Design review of a minibinder against FliW

The target is the flagellar assembly factor FliW from Paenibacillus, possibly a single domain of it.

Target sequence: MNRSEIISFSKGLPGFEELKQYVLEEHNEVFSYLKSTEREEVSFVVVDPFPFFPEYEFQASEEALEEIEFVDGENLEIKCIVTLHSNVQKTTANLLAPLIINANKKQGKQIVLHDNGYTAKHLLWPNVIHTEGGDR

Starting binder sequence: SKLIRREPDGKLYIPKRGEYISKSKEELLKELKEVEKEAKKYGVEIEFNEEMKDNPLMLYVLIFILDLGIEEAKKELQQ

The predicted pose of the binder on its target:
């Protein structure tokens, strides 16, 4: 699809509460931009988190789902804001505050998770050293 | 579990996955080489771990960051 549809964030995004209309524009198969239609210089780089973080899971409250007019049986898109860095190992995704997007209703919301151990700065390429030994 | 679970009072579902990668690792490595050549012309540099080239998702990340750096450098030259 050559044109992206406008998605309404009725409560805006934290820090940009006055901006409520965005276009989700695909850049390539992995990265998209969430661009404000109201202030041209405001945009966010976003990704689908699940290919990078296959264990990622969370609950959305009924209140959050109602705000985006979610109805059982609809598909829900999940995106996470990425902070890019020229040292690619420092590039991060915000898993603490995912965007939930109801594409059918063109409504989105950024929610903040709690009590699940996620942070705003999860590395896309983690420096995880495989733990060896018998503690597992 | 890897799955987003549906709960009676806090509903989540599993997003679709797995259709991002239509290009082979070899195609992405070729694209990366071309973008690196262009980046050199504009003085755009990134630092990365060579092991990232074994992961097609990371190849997309490398290419994307270089592309953005080139776009930014071109805008500065137009000023």
């Amino acid at each position: 699809m050559n044109r992206s549809e406008i998605i309404s964030f009725s409560k805006g995004l934290p820090g940009f509460e006055e901006l409520k209309q965005y276009v989700l524009e695909e850049h390539n198969e992995v990265f998209s931009y969430l661009k404000s239609t109201e202030r041209e210089e405001v945009s966010f780089v976003v990704v689908d988190p699940f290919p990078f973080f296959p264990e990622y899971e969370f609950q959305a409250s009924e209140e959050a789902l109602e705000e985006i007019e979610f109805v059982d049986g609809e598909n829900l898109e999940i995106k996470c804001i990425v902070t890019l860095h020229s040292n690619v190992q420092k590039t991060t995704a915000n898993l603490l505050a995912p965007l939930i997007i109801n594409a059918n209703k063109k409504q989105g919301k950024q929610i903040v998770l709690h009590d699940n151990g996620y942070t705003a700065k999860h590395l896309l390429w983690p420096n995880v050293i495989h733990t060896e030994g018998g503690d597992r | 579990s890897k799955l987003i679970r549906r709960e009676p009072d806090g509903k989540l579902y599993i997003p679709k996955r797995g259709e991002y990668i239509s290009k082979s690792k070899e195609e992405l490595l070729k694209e990366l080489k071309e973008v690196e050549k262009e980046a050199k012309k504009y003085g755009v540099e990134i630092e990365f771990n060579e092991e990232m080239k074994d992961n097609p998702l990371m190849l997309y990340v490398l290419i994307f960051i270089l592309d953005l750096g080139i776009e930014e450098a071109k805008k500065e030259l137009q000023q």

All structures and binding effects described here are computed predictions, not measurements.

The first candidate applies L3K+Y60K to the starting binder, which serves as the template until a better design displaces it. Binder L3, in strand 1, has no stable contact, while Y60, in helix 3, lies against target N28, E29 and V30 and hydrogen-bonds to E29. Predicted binding is unchanged, so the template stays. K60 forms a salt bridge with E29, but the pose shifts and binder S22 loses its backbone bond to that residue, so gain and loss may cancel.

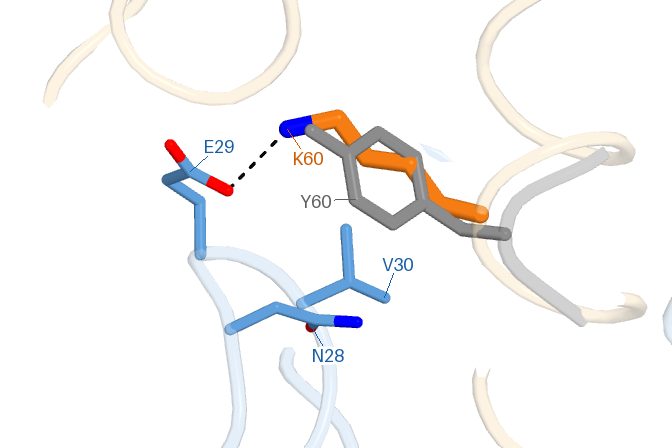
Y60K beside target N28, E29 and V30, with the old side chain gray, the new one orange and the target's residues blue. Dashes in these pictures mark polar contacts in a single prediction; the description keeps to bonds found in a majority of the models.

N55S+I65A shortens a binder loop residue that grazes target W125 and a helix 3 residue that rests on target L84 and V88. The candidate ranks level with the template. S55 loses its contact and A65 reaches only L84. A new hydrogen bond from binder D67 to target H27 may offset the thinner packing.

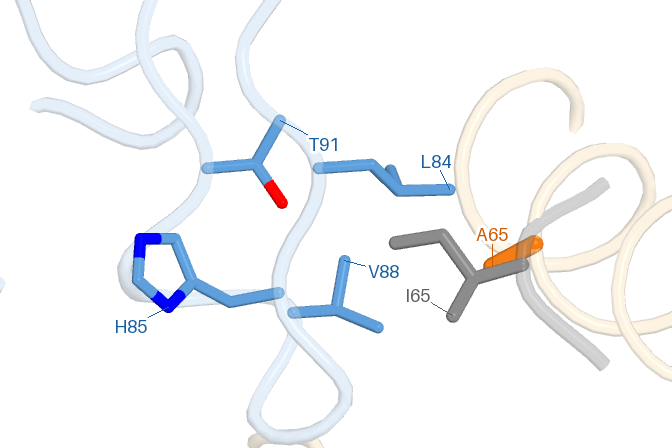
I65A with target L84, H85, V88 and T91.

In Y13R+L57Y+V61N, binder Y13 starts without a partner in strand 2. On helix 3, L57 covers target P51 and F52, and V61 sits against target F31, F52 and L124. This candidate is predicted to bind far worse and is dropped. It has no reliable pose from which to read contacts. A polar amide in a hydrophobic patch is a plausible cause, as is crowding by Y57, but neither is tested alone.

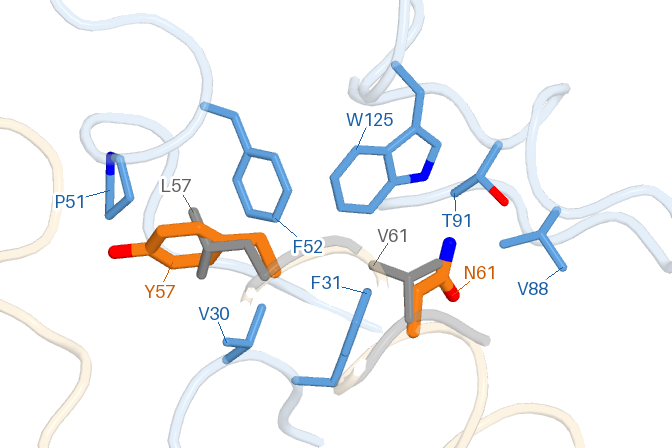
V61N and L57Y with target V30, F31, P51, F52, V88, T91 and W125.

Next comes K11M+Y20I+I46Y. Binder K11 brushes target A60 from strand 2. In the loops, Y20 hydrogen-bonds to target D48 and lies on P51, and I46 meets target S86 and V88. The ranking holds steady. M11 has no lasting contact, I20 only skims its neighbors, and Y46 keeps the isoleucine's partners. The bond to D48 therefore seems dispensable.

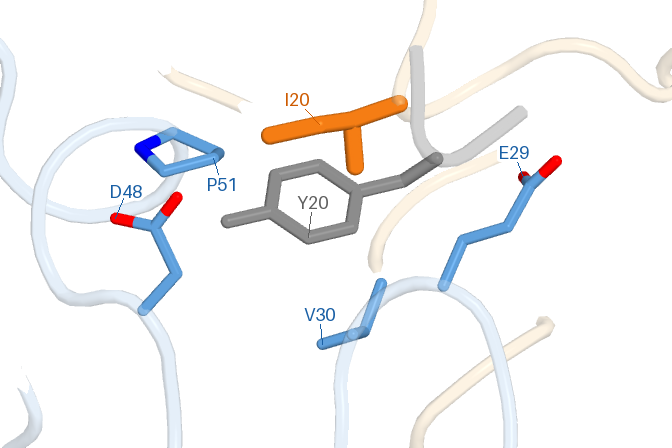
Y20I with target E29, V30, D48 and P51.

D9N+K11Q+I21V alters binder residues at the fringe, which lightly touch target E62, A60 and the E29/V30 pair, respectively. Predicted binding stays where it was. Q11 settles against target Q59, N9 grazes it, and V21 remains marginal. Such conservative replacements probably bury too little surface to matter.

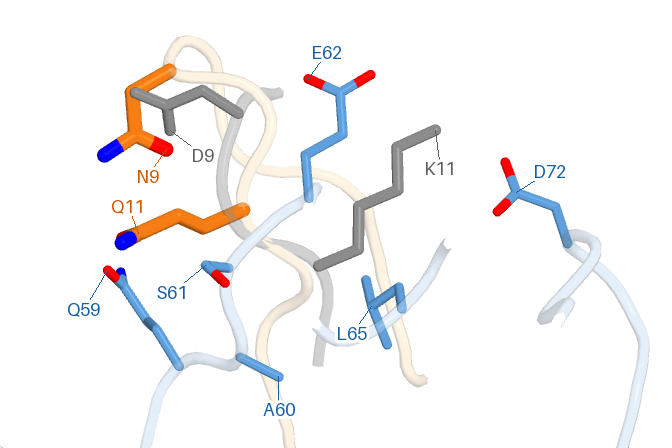
K11Q and D9N with target Q59, A60, S61, E62, L65 and D72.

I4V+L62I pairs a replacement in strand 1, where binder I4 has no regular contact, with one in helix 3, where L62 leans on target V88. The candidate ranks higher and becomes the template. V4 now nestles against target F58, L76 and I78, while I62 stays on V88. The smaller valine may let the strand seat on this hydrophobic patch, although the two replacements cannot be separated.

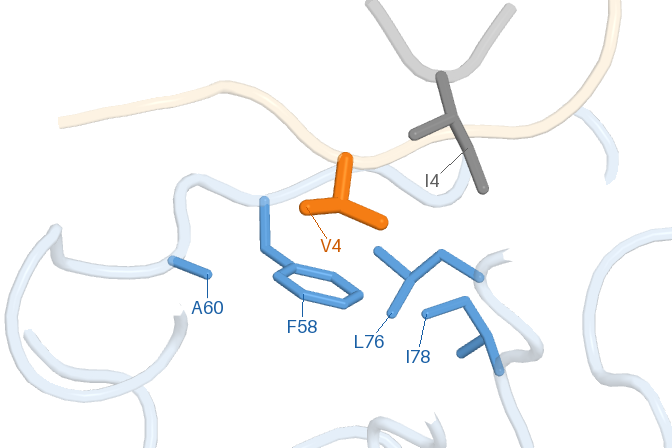
I4V with target F58, A60, L76 and I78, the old binder laid onto the new pose.

In L3I+L12R+S22T, binder L3 skims target F58, L12 in strand 2 is unengaged, and the loop residue S22 holds target E29 through hydrogen bonds, including a backbone one. This is neither a better nor a poorer predicted binder. I3 stays peripheral and R12 finds no partner. T22 preserves the bonds and adds some packing on E29, as expected of a residue that retains the hydroxyl.

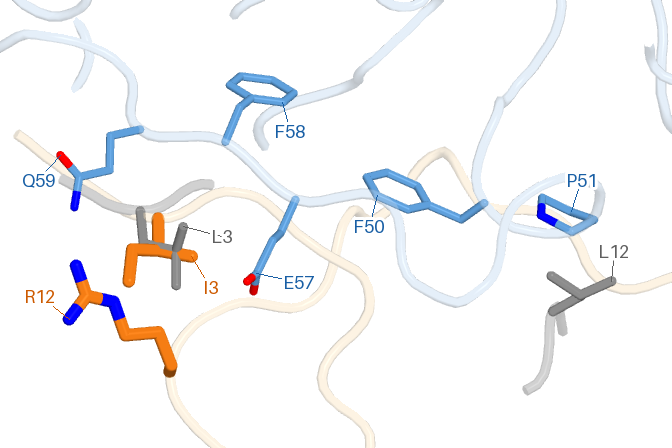
L3I and L12R with target F50, P51, E57, F58 and Q59.

R5Y+R6W+F64M replaces two strand 1 arginines that lack steady contacts in this template, along with binder F64, which spans target H27, F31, Y33, V45 and L84 from helix 3. Predicted binding is unchanged. The new aromatics hardly engage, and M64 keeps all of those partners except L84. A flexible hydrophobic chain can apparently stand in for the ring, perhaps helped by a bond from binder D67 to target H27.

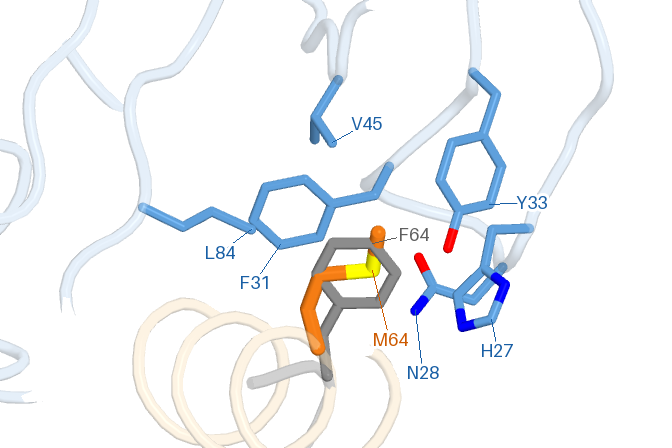
F64M with target H27, N28, F31, Y33, V45 and L84.

I21L+L57A+L68H involves binder I21, which just reaches target E29, L57, which covers target P51 and F52, and L68 of helix 3, which grazes target Y33 and L84. Predicted binding is improved, and all three replacements enter the template. H68 packs against both residues and hydrogen-bonds to Y33, suiting a site with both a hydroxyl and nonpolar surface. A57 keeps F52 while L21 takes over P51, and binder D67 bonds to target H27. The gain may be shared between this repacking and the new polar contacts.

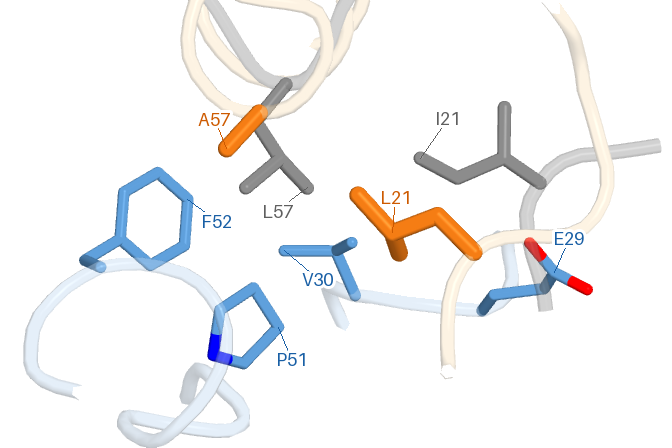
L57A and I21L with target E29, V30, P51 and F52.

F64Y+D67E enlarges two helix 3 residues: binder F64, in the pocket around target F31, Y33 and V45, and D67, bonded to target H27. The result is a poorer predicted binder, and it is set aside. Y64 no longer packs on Y33, E67 loses H27, and binder H68 also lets go of Y33. The added hydroxyl may crowd the pocket, or glutamate may be too long for the bond to H27.

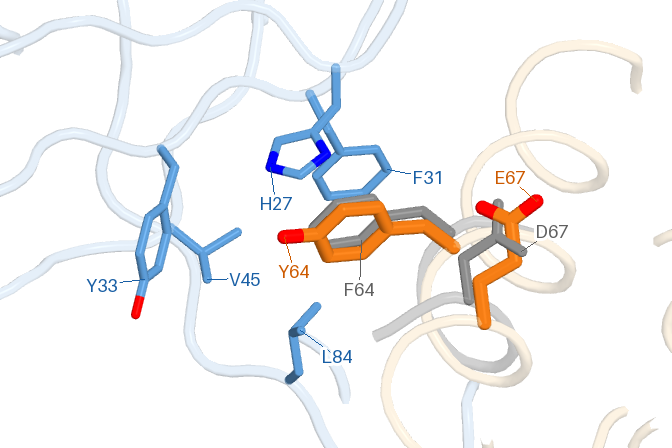
F64Y and D67E with target H27, F31, Y33, V45 and L84.

With K2E+Y20F+D54S, binder K2 in strand 1 and D54 in helix 2 start without stable contacts, and Y20 only brushes target E29, D48 and P51. The candidate ranks alongside the template. E2 skims target E74 and L76, while F20 and S54 have no steady partners. Binder I14 gains a backbone bond to target F58 but leaves F50, possibly an even trade.

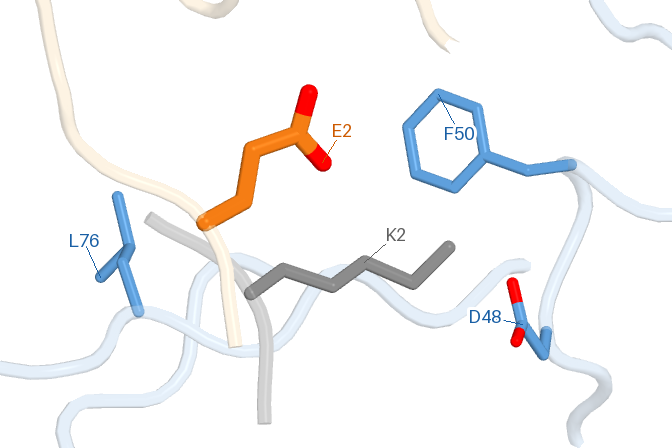
K2E with target D48, F50 and L76.

K2Q+L12S+E51Q changes the unengaged binder K2 and L12, plus E51, which lies on target W125 from helix 2. There is no clear change in predicted binding. Q2 packs on target F50 and pairs with the L76 backbone, S12 bonds to the target's A60 backbone and to E62, and Q51 stays on W125. The contacts do not explain why these additions bring no gain.

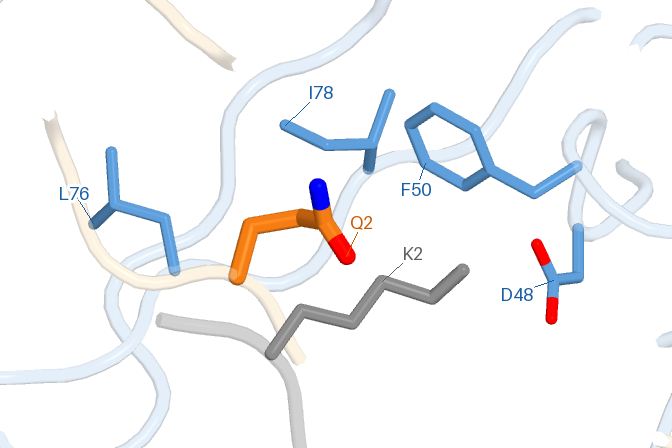
K2Q with target D48, F50, L76 and I78.

I46F+E47A+M52K falls on the binder's loop and helix 2. I46 touches target S86, E47 forms backbone bonds with target S86 and V88, and M52 fits among target V88, Q89 and W125. The candidate ranks far lower and is discarded. The pose shifts, the backbone bonds vanish, and F46 moves to V88. K52 keeps W125 and bonds to the target's P126 backbone but leaves V88 and Q89. Since alanine can make the same backbone bonds, their loss suggests a displaced loop, perhaps from the bulk at 46 or the charge at 52.

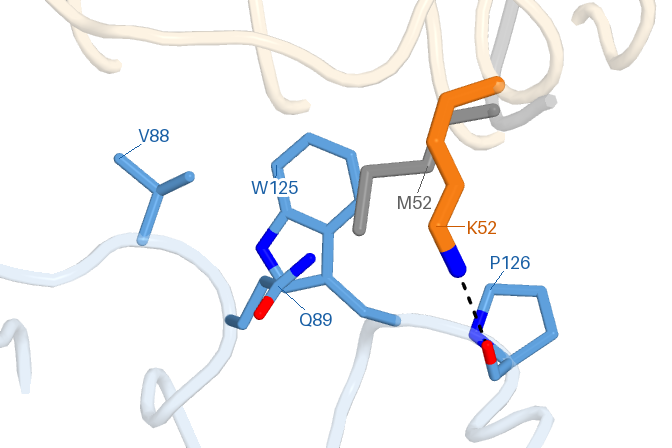
M52K with target V88, Q89, W125 and P126.

In L3I+Y13P+I65L, binder L3 and Y13 have no steady partners, and I65 rests on target L84 and V88. It is predicted to bind about as well as the template. I3 grazes target F58 and Q59, P13 stays clear, and L65 keeps both contacts. Together with the earlier alanine, this suggests that position 65 accepts nonpolar side chains of varied size.

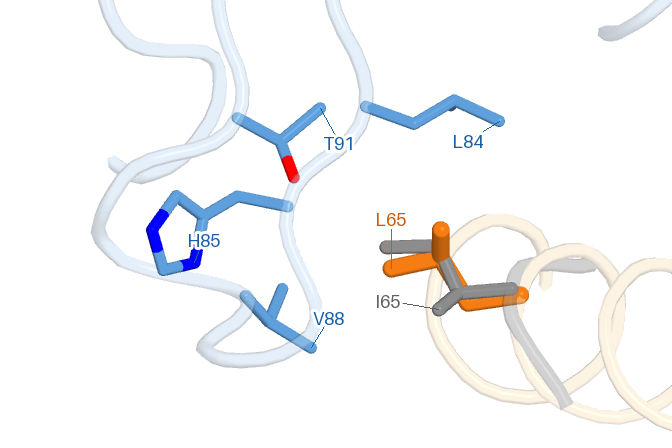
I65L with target L84, H85, V88 and T91.

L12F+K16L+I62Y replaces binder L12 and K16, both unengaged in strand 2, and I62, which leans on target V88. Predicted binding is again unchanged. In a shifted pose, F12 pairs with the backbone of target F58 and packs on F58, L65, F70 and L76, while L16 stays free. Y62 hardly reaches V88 and binder I46 leaves target S86, which may cancel the ring's contribution.

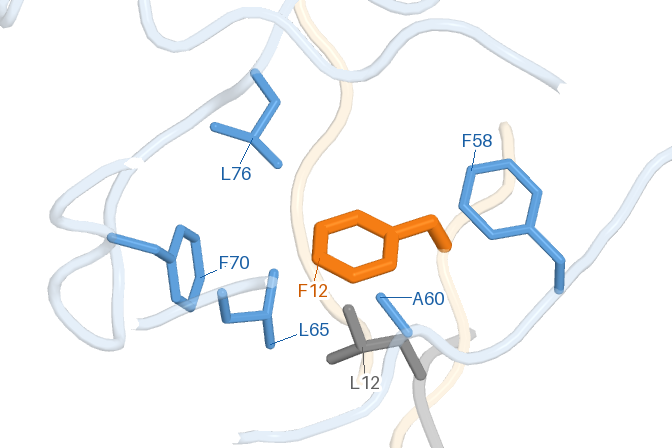
L12F with target F58, A60, L65, F70 and L76, the old binder laid onto the new pose.

K16I+M52F+H68M takes in the free binder K16, M52 against target V88, Q89 and W125, and H68 with its bond to target Y33. Predicted binding is sharply reduced, so the template stays. I16 makes no stable contact, F52 keeps the methionine's partners, and M68 trades Y33 for V45 while keeping L84. The lost hydrogen bond is a likely contributor, though a rigid ring at 52 could also fit less well than its contacts imply.

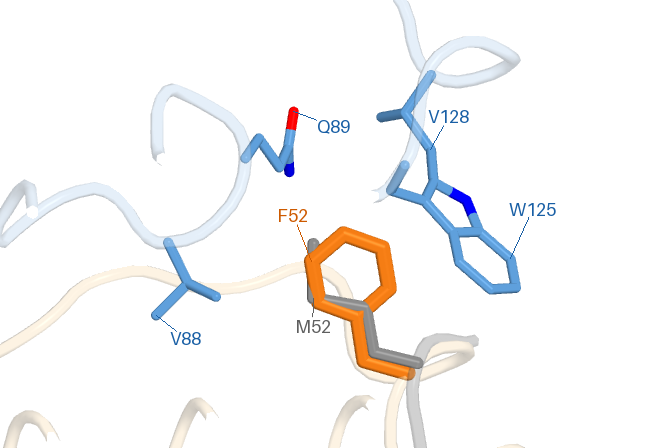
M52F with target V88, Q89, W125 and V128.

For N49L+E71K, the binder's loop residue N49 skims target Q89 and W125, and E71 in helix 3 has no partner. The ranking does not move appreciably. L49 packs more fully on both target residues, but K71 brings a positive charge near target K35. That repulsion may cancel the extra hydrophobic contact.

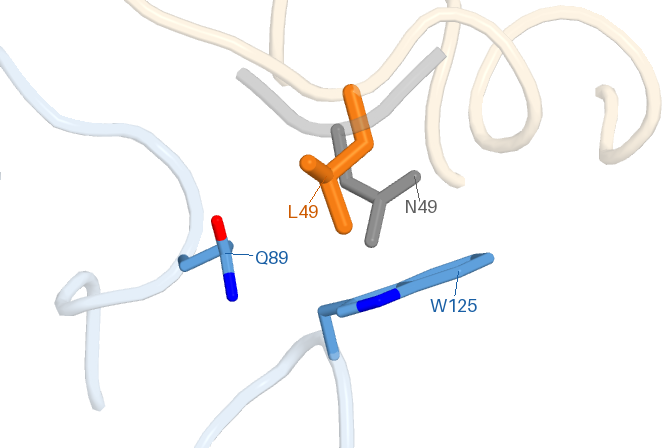
N49L with target Q89 and W125.

K2I+V61L changes the unengaged binder K2 and V61, which sits on target F31, F52 and L124. The two designs are comparable predicted binders, and the template is kept. I2 pairs with the target's A60 backbone and packs on L65 and F70. L61 extends to target V88 and T91, but binder M58 loses target L124, so the larger side chain may only redistribute the packing.

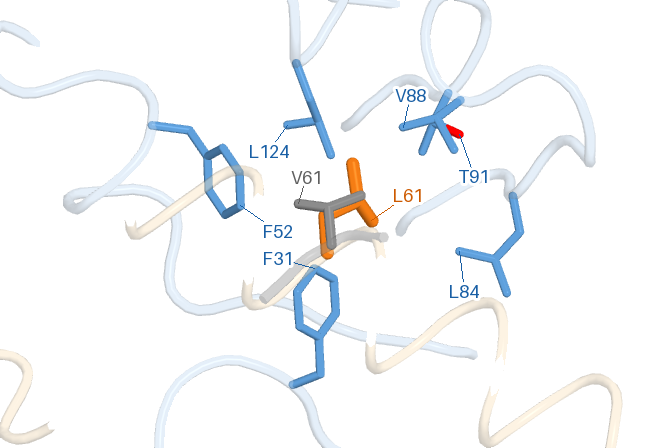
V61L with target F31, F52, L84, V88, T91 and L124.

L12Y+P15A+V61L combines that same replacement, at the contact with target F31, F52 and L124, with changes to binder L12 and P15, neither engaged in strand 2. The candidate is predicted to bind better and becomes the template. The pose shifts, and Y12 pairs with the target's A60 backbone, packs on L65 and F70, and hydrogen-bonds to D72. Binder A15 and Y13 meet target E57, and L61 again reaches V88 and T91. Because V61L brought no gain earlier, the strand is the likelier source: tyrosine offers both a ring and a hydroxyl, and removing proline may ease strand pairing.

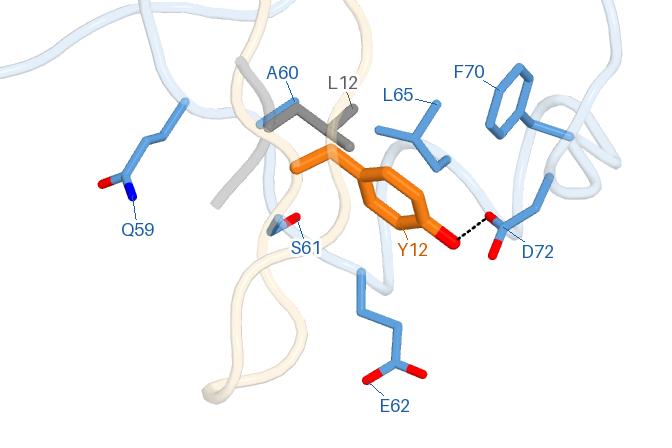
L12Y with target Q59, A60, S61, E62, L65, F70 and D72.

This design is the best overall. It carries I4V+L12Y+P15A+I21L+L57A+V61L+L62I+L68H, ranks far higher than the starting binder, and has a confidently predicted interface.

Final binder sequence: SKLVRREPDGKYYIAKRGEYLSKSKEELLKELKEVEKEAKKYGVEIEFNEEMKDNPAMLYLIIFILDHGIEEAKKELQQ

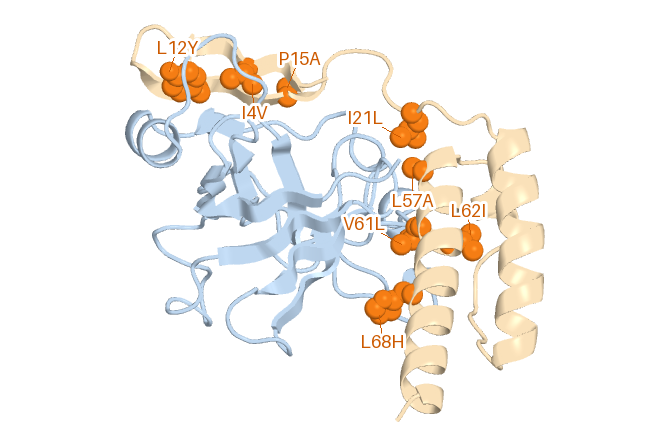
The whole final complex, with the target pale blue, the binder pale orange and side chains that differ from the start as orange spheres.

The predictions favor a nonpolar face on binder helix 3: valine or leucine at 61 against target F31, F52 and L124, phenylalanine or methionine at 64, and aliphatic residues at 62 and 65 on target V88. Alanine suffices at 57 alongside leucine at 21. At the rim they favor binder H68 bonded to target Y33, D67 bonded to target H27, and serine or threonine at 22 for target E29. Binder M52 against target V88, Q89 and W125 is best kept, as is the backbone pairing of binder E47 with target S86 and V88.

On the other side, the predictions favor strand pairing with target F58 and A60, supported by binder V4, Y12 and I14 on the target's L65, F70, L76 and I78 patch, with alanine at 15. Binder positions 2, 3, 11 and 20 appear tolerant. The replacements to avoid are asparagine at 61, tyrosine at 57 or 64, glutamate at 67, methionine at 68, lysine or phenylalanine at 52, and changes that displace the loop at 46 and 47. Each was tested only alongside others, so these warnings remain inferences.